# Nanobody design against a Pelagibius HPt domain-containing protein

The target is an HPt domain-containing protein from Pelagibius.

Target sequence: MGLDNDKSAAMRAAFQADLARRLSEIEAVIDQLQTGRASFEEASAAFSAQLHDIKGTGRPFGVPQATDLAADFERTIKTETWREENAPGLVRQLVSRLRALC

Starting nanobody, numbered sequentially along the chain: QVQLQESGGGLVAAGGSLRLSCAASGNISSINIMGWYRQAPGKERELVASITRGGRTNYADSVKGRFTISRDNAKNTVYLAMASLKPEDTAVYYCAASELLEALVGLTSPEWYDYWGQGTQVTVSS

The predicted pose of the binder on its target:
Amino acid sequence: MGLDNDKSAAMRAAFQADLARRLSEIEAVIDQLQTGRASFEEASAAFSAQLHDIKGTGRPFGVPQATDLAADFERTIKTETWREENAPGLVRQLVSRLRALC
Amino acid sequence: QVQLQESGGGLVAAGGSLRLSCAASGNISSINIMGWYRQAPGKERELVASITRGGRTNYADSVKGRFTISRDNAKNTVYLAMASLKPEDTAVYYCAASELLEALVGLTSPEWYDYWGQGTQVTVSS
Repeated sequence: MGLDNDKSAAMRAAFQADLARRLSEIEAVIDQLQTGRASFEEASAAFSAQLHDIKGTGRPFGVPQATDLAADFERTIKTETWREENAPGLVRQLVSRLRALC
Repeated sequence: QVQLQESGGGLVAAGGSLRLSCAASGNISSINIMGWYRQAPGKERELVASITRGGRTNYADSVKGRFTISRDNAKNTVYLAMASLKPEDTAVYYCAASELLEALVGLTSPEWYDYWGQGTQVTVSS
């Protein structure tokens, strides 16, 4: 058990389950955006909220890679490259990387 | 798949210069971002510089003004010109490549990169 224990493994597993749920929600928001059921502003707010939570919980729950990916993506959405035509493709690339951590 | 081959590493005195090269081969048509990471003993791999197919660059603060990344799209090769080298630049330098969309900016995490070279040692002596 060394530096790891059952509590650490349980925390990581809890984060991974939560991340899988968040990724499904993110994918649903992309679908809503692409089918006109959500505005870009609404979708952006939903993505920002998810990124904030992933960034804040990944490292303490033993998945620092998720924190790092989320932090990087947050910087991207603050730039001029974050536009409605680009957002679905960019978000899908993030989802792909985060899903590998589940 | 994509293969990355680094060259140009070695031993250099402080204040000196080196030029690293990374040739990409294989299924490279989808590679939009290439870059250099480095890893010193006991430290995590960190971004040095990256460049998109369109020429947009990103540099770590610690190397700005001293290092220049460039890309020859015809040769599928990326270069890192390193000047004013310091002992703290001593590390294994890795070439990395990604299929990410060029619109992503400011990325630092190695988790974004799909393909990696074997690394080339740079040692800066004082």

All structures and outcomes here come from computation, and none from experiment.

1. The first candidate carries D114N in the nanobody's CDR3 loop, and the predicted effect is neutral. D114 forms a salt bridge with target R97, whereas the uncharged asparagine only grazes it. Elsewhere, binder A103 loses its contacts, while L104 and L107 pick up new ones. The salt bridge appears dispensable, but with nothing gained overall, the starting sequence remains the best design so far.

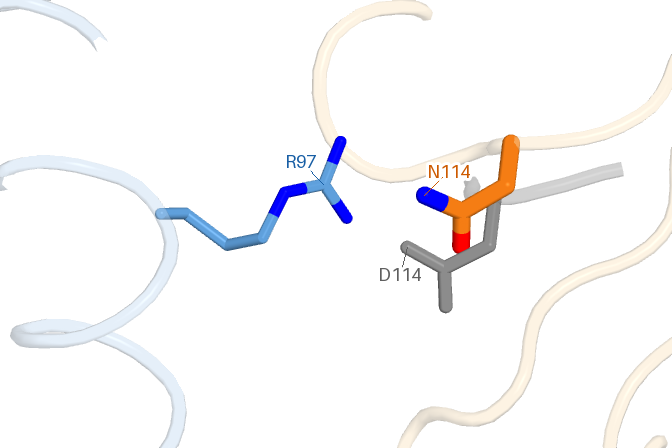
D114N beside target R97, with the old side chain in gray, the new one in orange and the target in blue. Each close-up shows one of several predicted models, with close polar atoms joined by dashes; the text goes by what most predictions agree on, which may be fewer bonds.

2. G106T, in the middle of CDR3, scores below the starting design. The glycine lies just within reach of target D72 and R75, while threonine finds no lasting partner. Binder A103 also lets go of target T81 and L90, and binder L104 of target F73. A branched side chain here may distort a loop that relies on the flexibility of glycine.

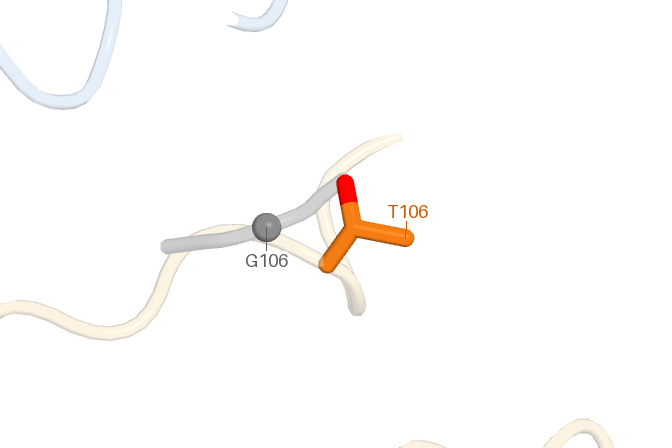
G106T, with no target residue near enough to be drawn.

3. With L107K in CDR3, the nanobody is expected to be a much weaker binder. The leucine rests against target D72, so a lysine might seem well placed for a salt bridge, yet the candidate cannot be positioned reliably on the target. That leaves no new contacts to explain the drop. A nearby opposite charge is evidently not enough to make a mutation favorable.

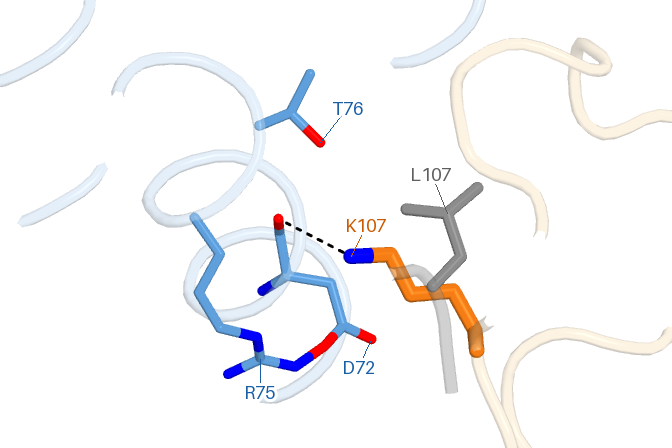
L107K with target D72, R75 and T76.

4. T108Y, also in CDR3, comes out far ahead in the prediction. Threonine hydrogen bonds to target D72 through both its backbone and its side chain. Tyrosine keeps the backbone bond and trades the other for packing against target R75, while binder L104 gains contact with target Q93. The aromatic ring probably offers the long arginine a broad surface that threonine cannot. This becomes the best design so far, and Y108 is carried forward.

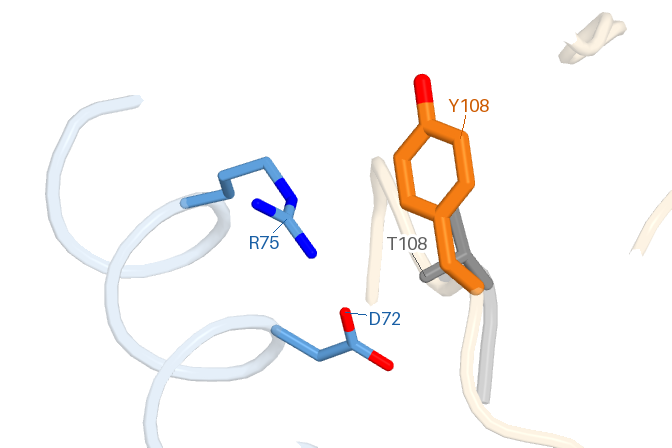
T108Y with target D72 and R75.

5. The next candidate pairs G106W with L107Y, and the predicted effect is strongly negative. In the best design so far, the backbone of G106 hydrogen bonds to target R75, but tryptophan holds no stable contact there. Tyrosine at 107 only brushes target D72, against which the leucine packed. This stretch of CDR3 seems poorly suited to large rings, though the pair does not reveal which mutation costs more.

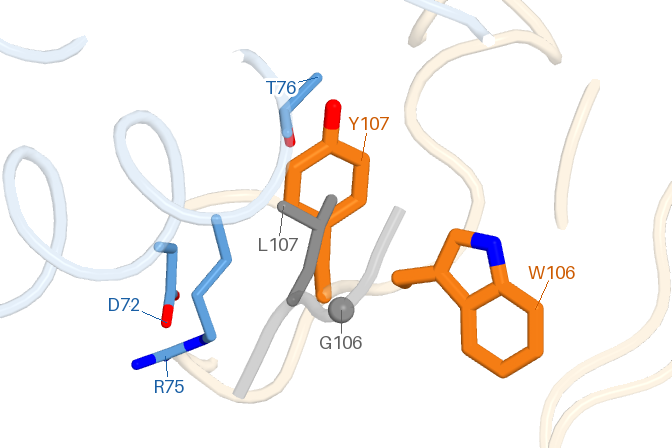
G106W and L107Y with target D72, R75 and T76.

6. Y108R scores below the best design so far. Like tyrosine, arginine makes the backbone hydrogen bond to target D72 and lies against target R75, but it also brings a positive charge close to that of R75. Repulsion is the likely cost, which suggests that a neutral ring is the better partner for this target arginine. Y108 stays.

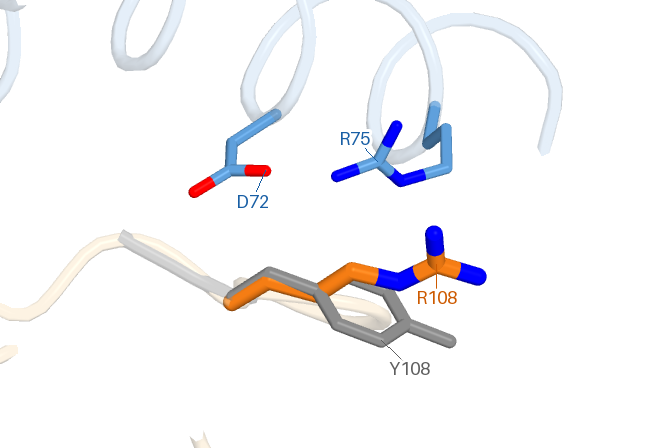
Y108R with target D72 and R75.

7. Combining R56K in CDR2 with L107Y in CDR3 puts the candidate far behind in the prediction. Binder R56 only skims target T81, and lysine has no consistent contact. The tyrosine leaves target D72 for a glancing touch on T76. Meanwhile, binder A103, V105 and G106 lose their backbone hydrogen bonds to target T81, T76 and R75, respectively. A displaced CDR3 is a plausible cause, although neither mutation is tested alone.

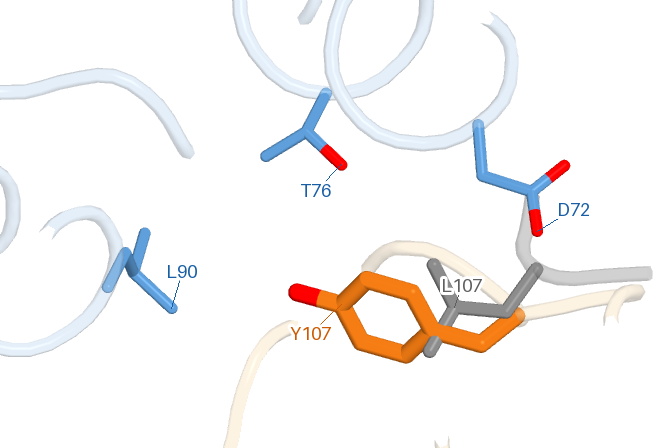
L107Y with target D72, T76 and L90.

8. L101A, early in CDR3, is expected to give a much weaker binder. Leucine lies across target G89, L90 and Q93, whereas alanine retains only the backbone hydrogen bond to Q93. Farther along, binder E111 loses its backbone bond to target R97. A methyl group is probably too small to keep this part of the loop seated on the target helix.

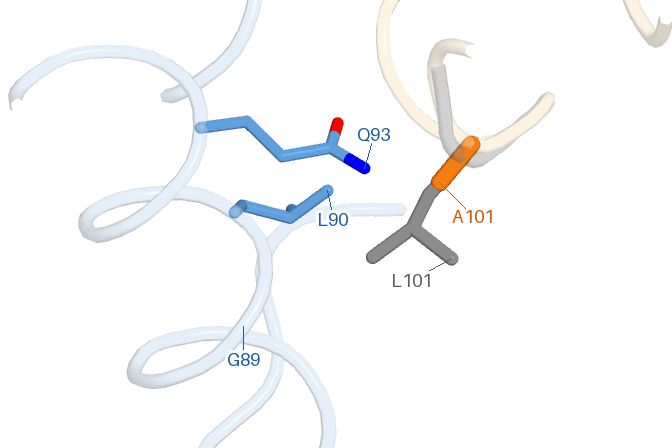
L101A with target G89, L90 and Q93.

9. For E99H, near the start of CDR3, the predicted effect is strongly negative. E99 has only marginal contact with target Q93 in the best design so far, yet with histidine no dependable arrangement of the complex emerges. So light a contact does not explain the result. The glutamate may matter for its charge or for the shape of the loop.

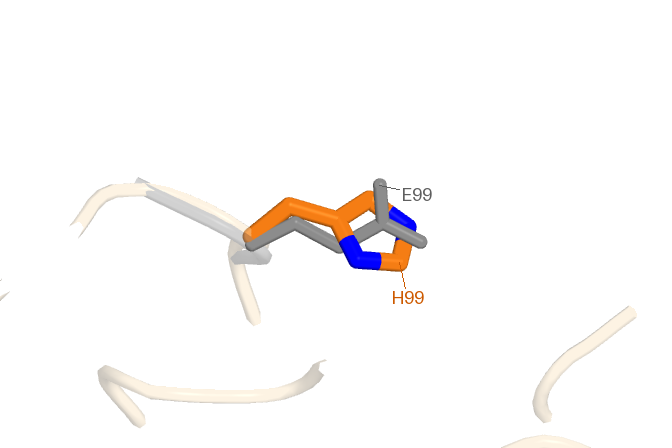
E99H laid onto the pose of the earlier design, with no target residue near enough to be drawn.

10. Together, L101E and L107F score far below the best design so far. Glutamate keeps the backbone bond and packing with target Q93 but gives up G89 and L90. Phenylalanine extends from target D72 onto F73 and T76, while binder L104 loses target F73 and binder A103 loses target T81 and L90. The ring may be crowding out its neighbors, but this candidate cannot separate the two mutations.

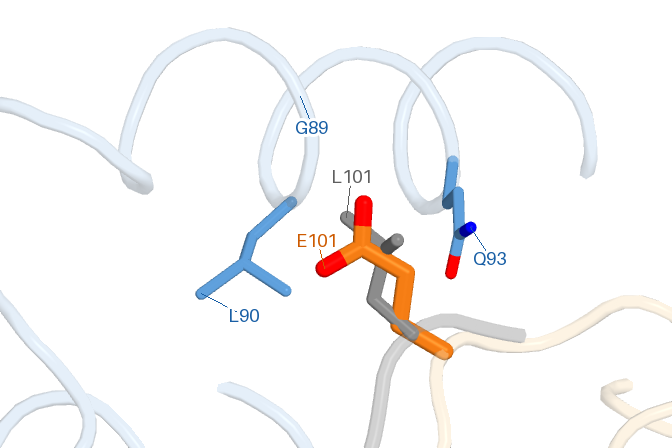
L101E with target G89, L90 and Q93.

11. With L101D, the nanobody is expected to be a stronger binder. Aspartate keeps the backbone bond to target Q93 and still rests on L90, although it gives up leucine's packing against G89 and Q93. Both alanine and glutamate lost target L90, so reaching that residue may matter more than being hydrophobic. The contacts do not show why aspartate surpasses leucine. D101 joins Y108 in the best design so far.

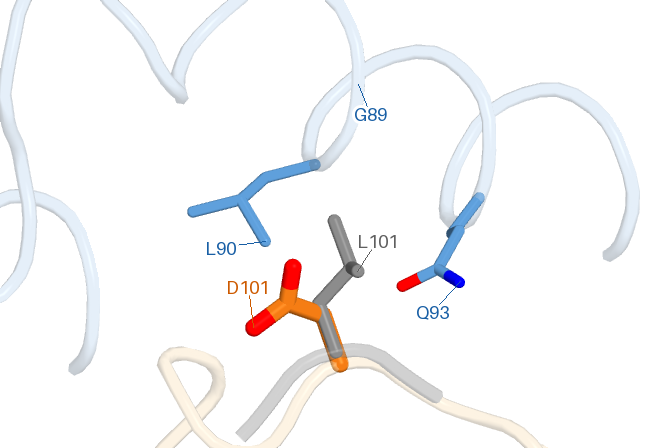
L101D with target G89, L90 and Q93.

12. L104Q comes out behind in the prediction. This CDR3 leucine nestles among target F73, T76, L90 and Q93. Glutamine stays against F73 and L90 and forms hydrogen bonds to T76, Q93 and the backbone of L90. Those bonds probably fail to repay the cost of taking an amide out of water and placing it in a partly hydrophobic site, and leucine is retained.

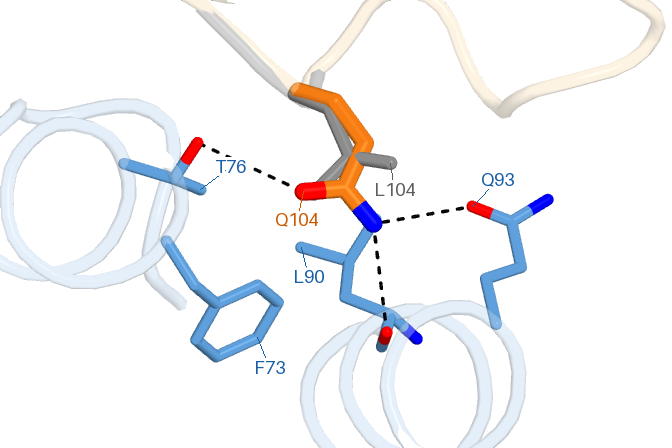
L104Q with target F73, T76, L90 and Q93.

13. The CDR3 pair L104Y and W112E has a strongly negative predicted effect. W112 spans target L69, D72, L94 and R97, hydrogen bonding to D72 and, through its backbone, to R97. Glutamate reaches only L69 and D72, setting one negative charge beside another. Tyrosine at 104 bonds to the backbone of target L90 and L94 but no longer lies against T76 or Q93. Losing the tryptophan's broad footprint looks costly, though either mutation could contribute.

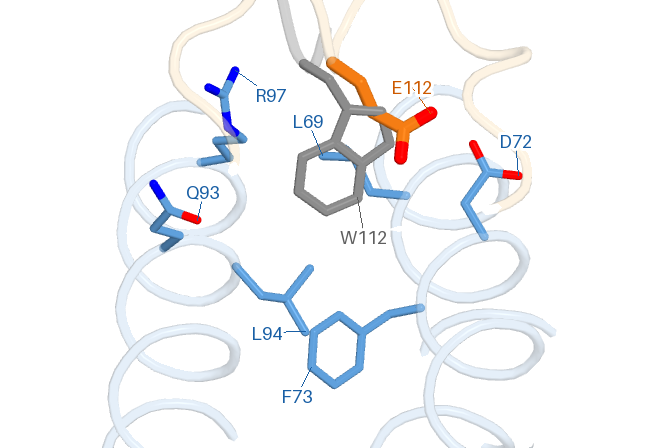
W112E with target L69, D72, F73, Q93, L94 and R97.

14. On its own, L107F scores far below the best design so far. Leucine and phenylalanine both make only faint contact with target D72 here, but neighboring binder G106 loses its backbone bond to target R75. Since every candidate with lysine, tyrosine or phenylalanine at 107 falls far behind, the leucine may serve mainly to hold the loop in shape. The result also cautions against blaming L101E for the tenth candidate.

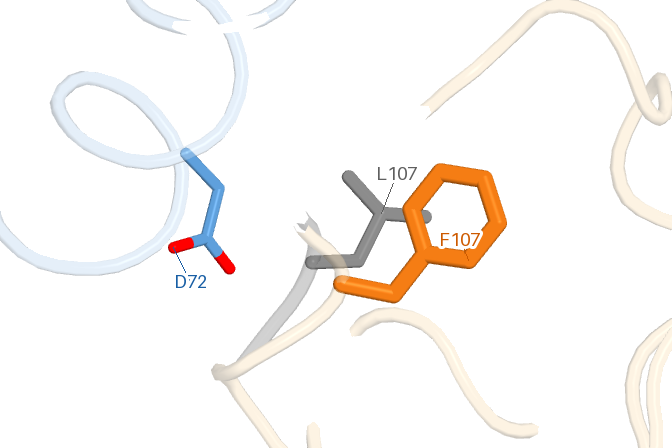
L107F with target D72.

15. A candidate with E111A and D114K, both late in CDR3, comes out ahead in the prediction. Alanine stays against target L69 but gives up the contact with Q65 and the backbone bond to R97. Lysine at 114 loses the salt bridge to target R97, which instead forms one with binder E99 and hydrogen bonds to binder S98. This exchange of partners may account for the gain, which cannot be assigned to either mutation alone. Both enter the best design so far.

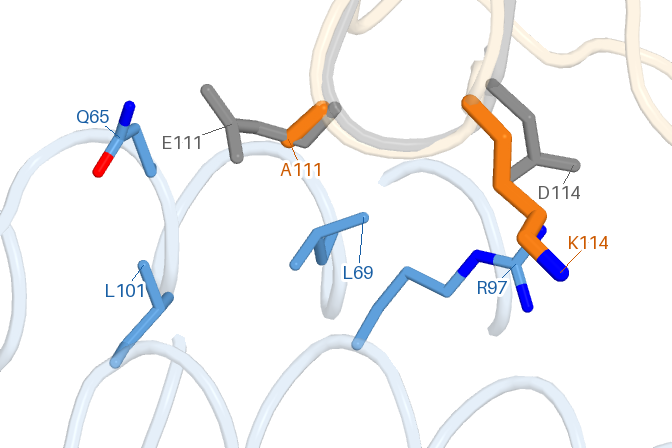
E111A and D114K with nearby target residues, including Q65, L69 and R97.

16. G106V with S109G is expected to make a much weaker binder. Valine leans on target T76 but lacks the glycine's backbone bond to R75. Glycine at 109 keeps the backbone bond to target D72 and loses the serine's contact with D68. The hydrogen bonds from binder S98 to target R97 and from binder V105 to target T76 also disappear. Moving the flexible glycine to another position may reshape CDR3, though the separate effects are unknown.

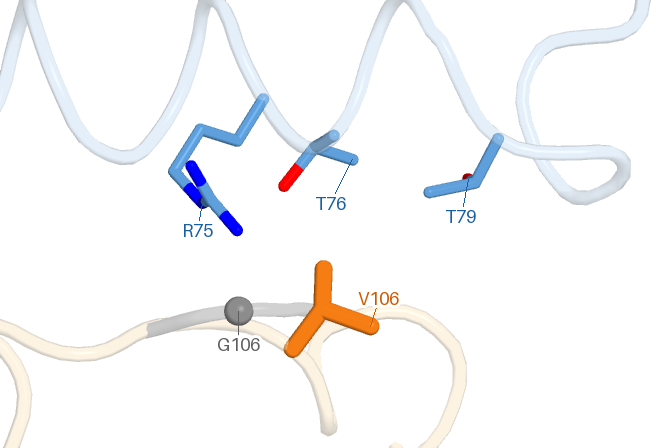
G106V with target R75, T76 and T79.

The best design overall is the fifteenth candidate, which carries L101D, T108Y, E111A and D114K. It scores far above the starting nanobody, and its interface is predicted with confidence.

Final sequence: QVQLQESGGGLVAAGGSLRLSCAASGNISSINIMGWYRQAPGKERELVASITRGGRTNYADSVKGRFTISRDNAKNTVYLAMASLKPEDTAVYYCAASELDEALVGLYSPAWYKYWGQGTQVTVSS

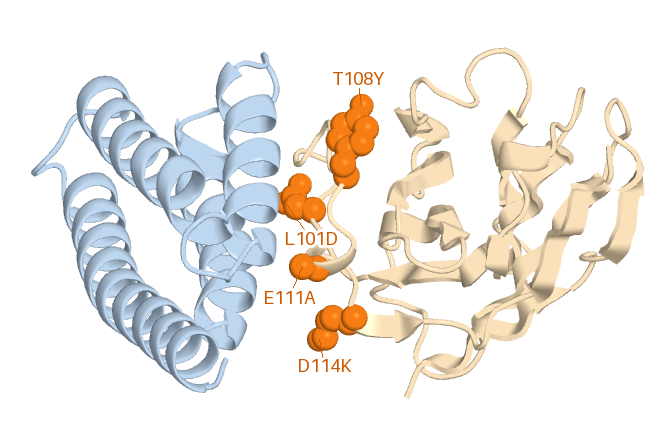
The whole final complex, with the target in pale blue, the binder in pale orange and the side chains that differ from the start as orange spheres.

The predictions favor a binder that lays CDR3 across the target helices bearing D68 to T76 and L90 to R97. Its main side-chain contacts come from a tyrosine at 108 against target R75, a leucine at 104 against target F73 and L90, and a tryptophan at 112 across target L69, D72, L94 and R97, although the tryptophan is never replaced alone. At binder position 101, aspartate does best, followed by leucine, and both reach target L90. Target R97 is well served by binder S98 and E99, with alanine at 111 and lysine at 114 favored as a pair.

The modelled interface also rests on hydrogen bonds from the loop's backbone to target D72, R75, T76, T81 and Q93. The predictions favor keeping binder G106 and L107, probably because they preserve that geometry. They disfavor larger side chains at binder position 106, rings or lysine at 107, alanine at 101, histidine at 99 and a polar replacement at 104, even one that adds hydrogen bonds. Candidates that put a positive charge from position 108 beside target R75, or a negative one from position 112 beside target D72, also fall behind.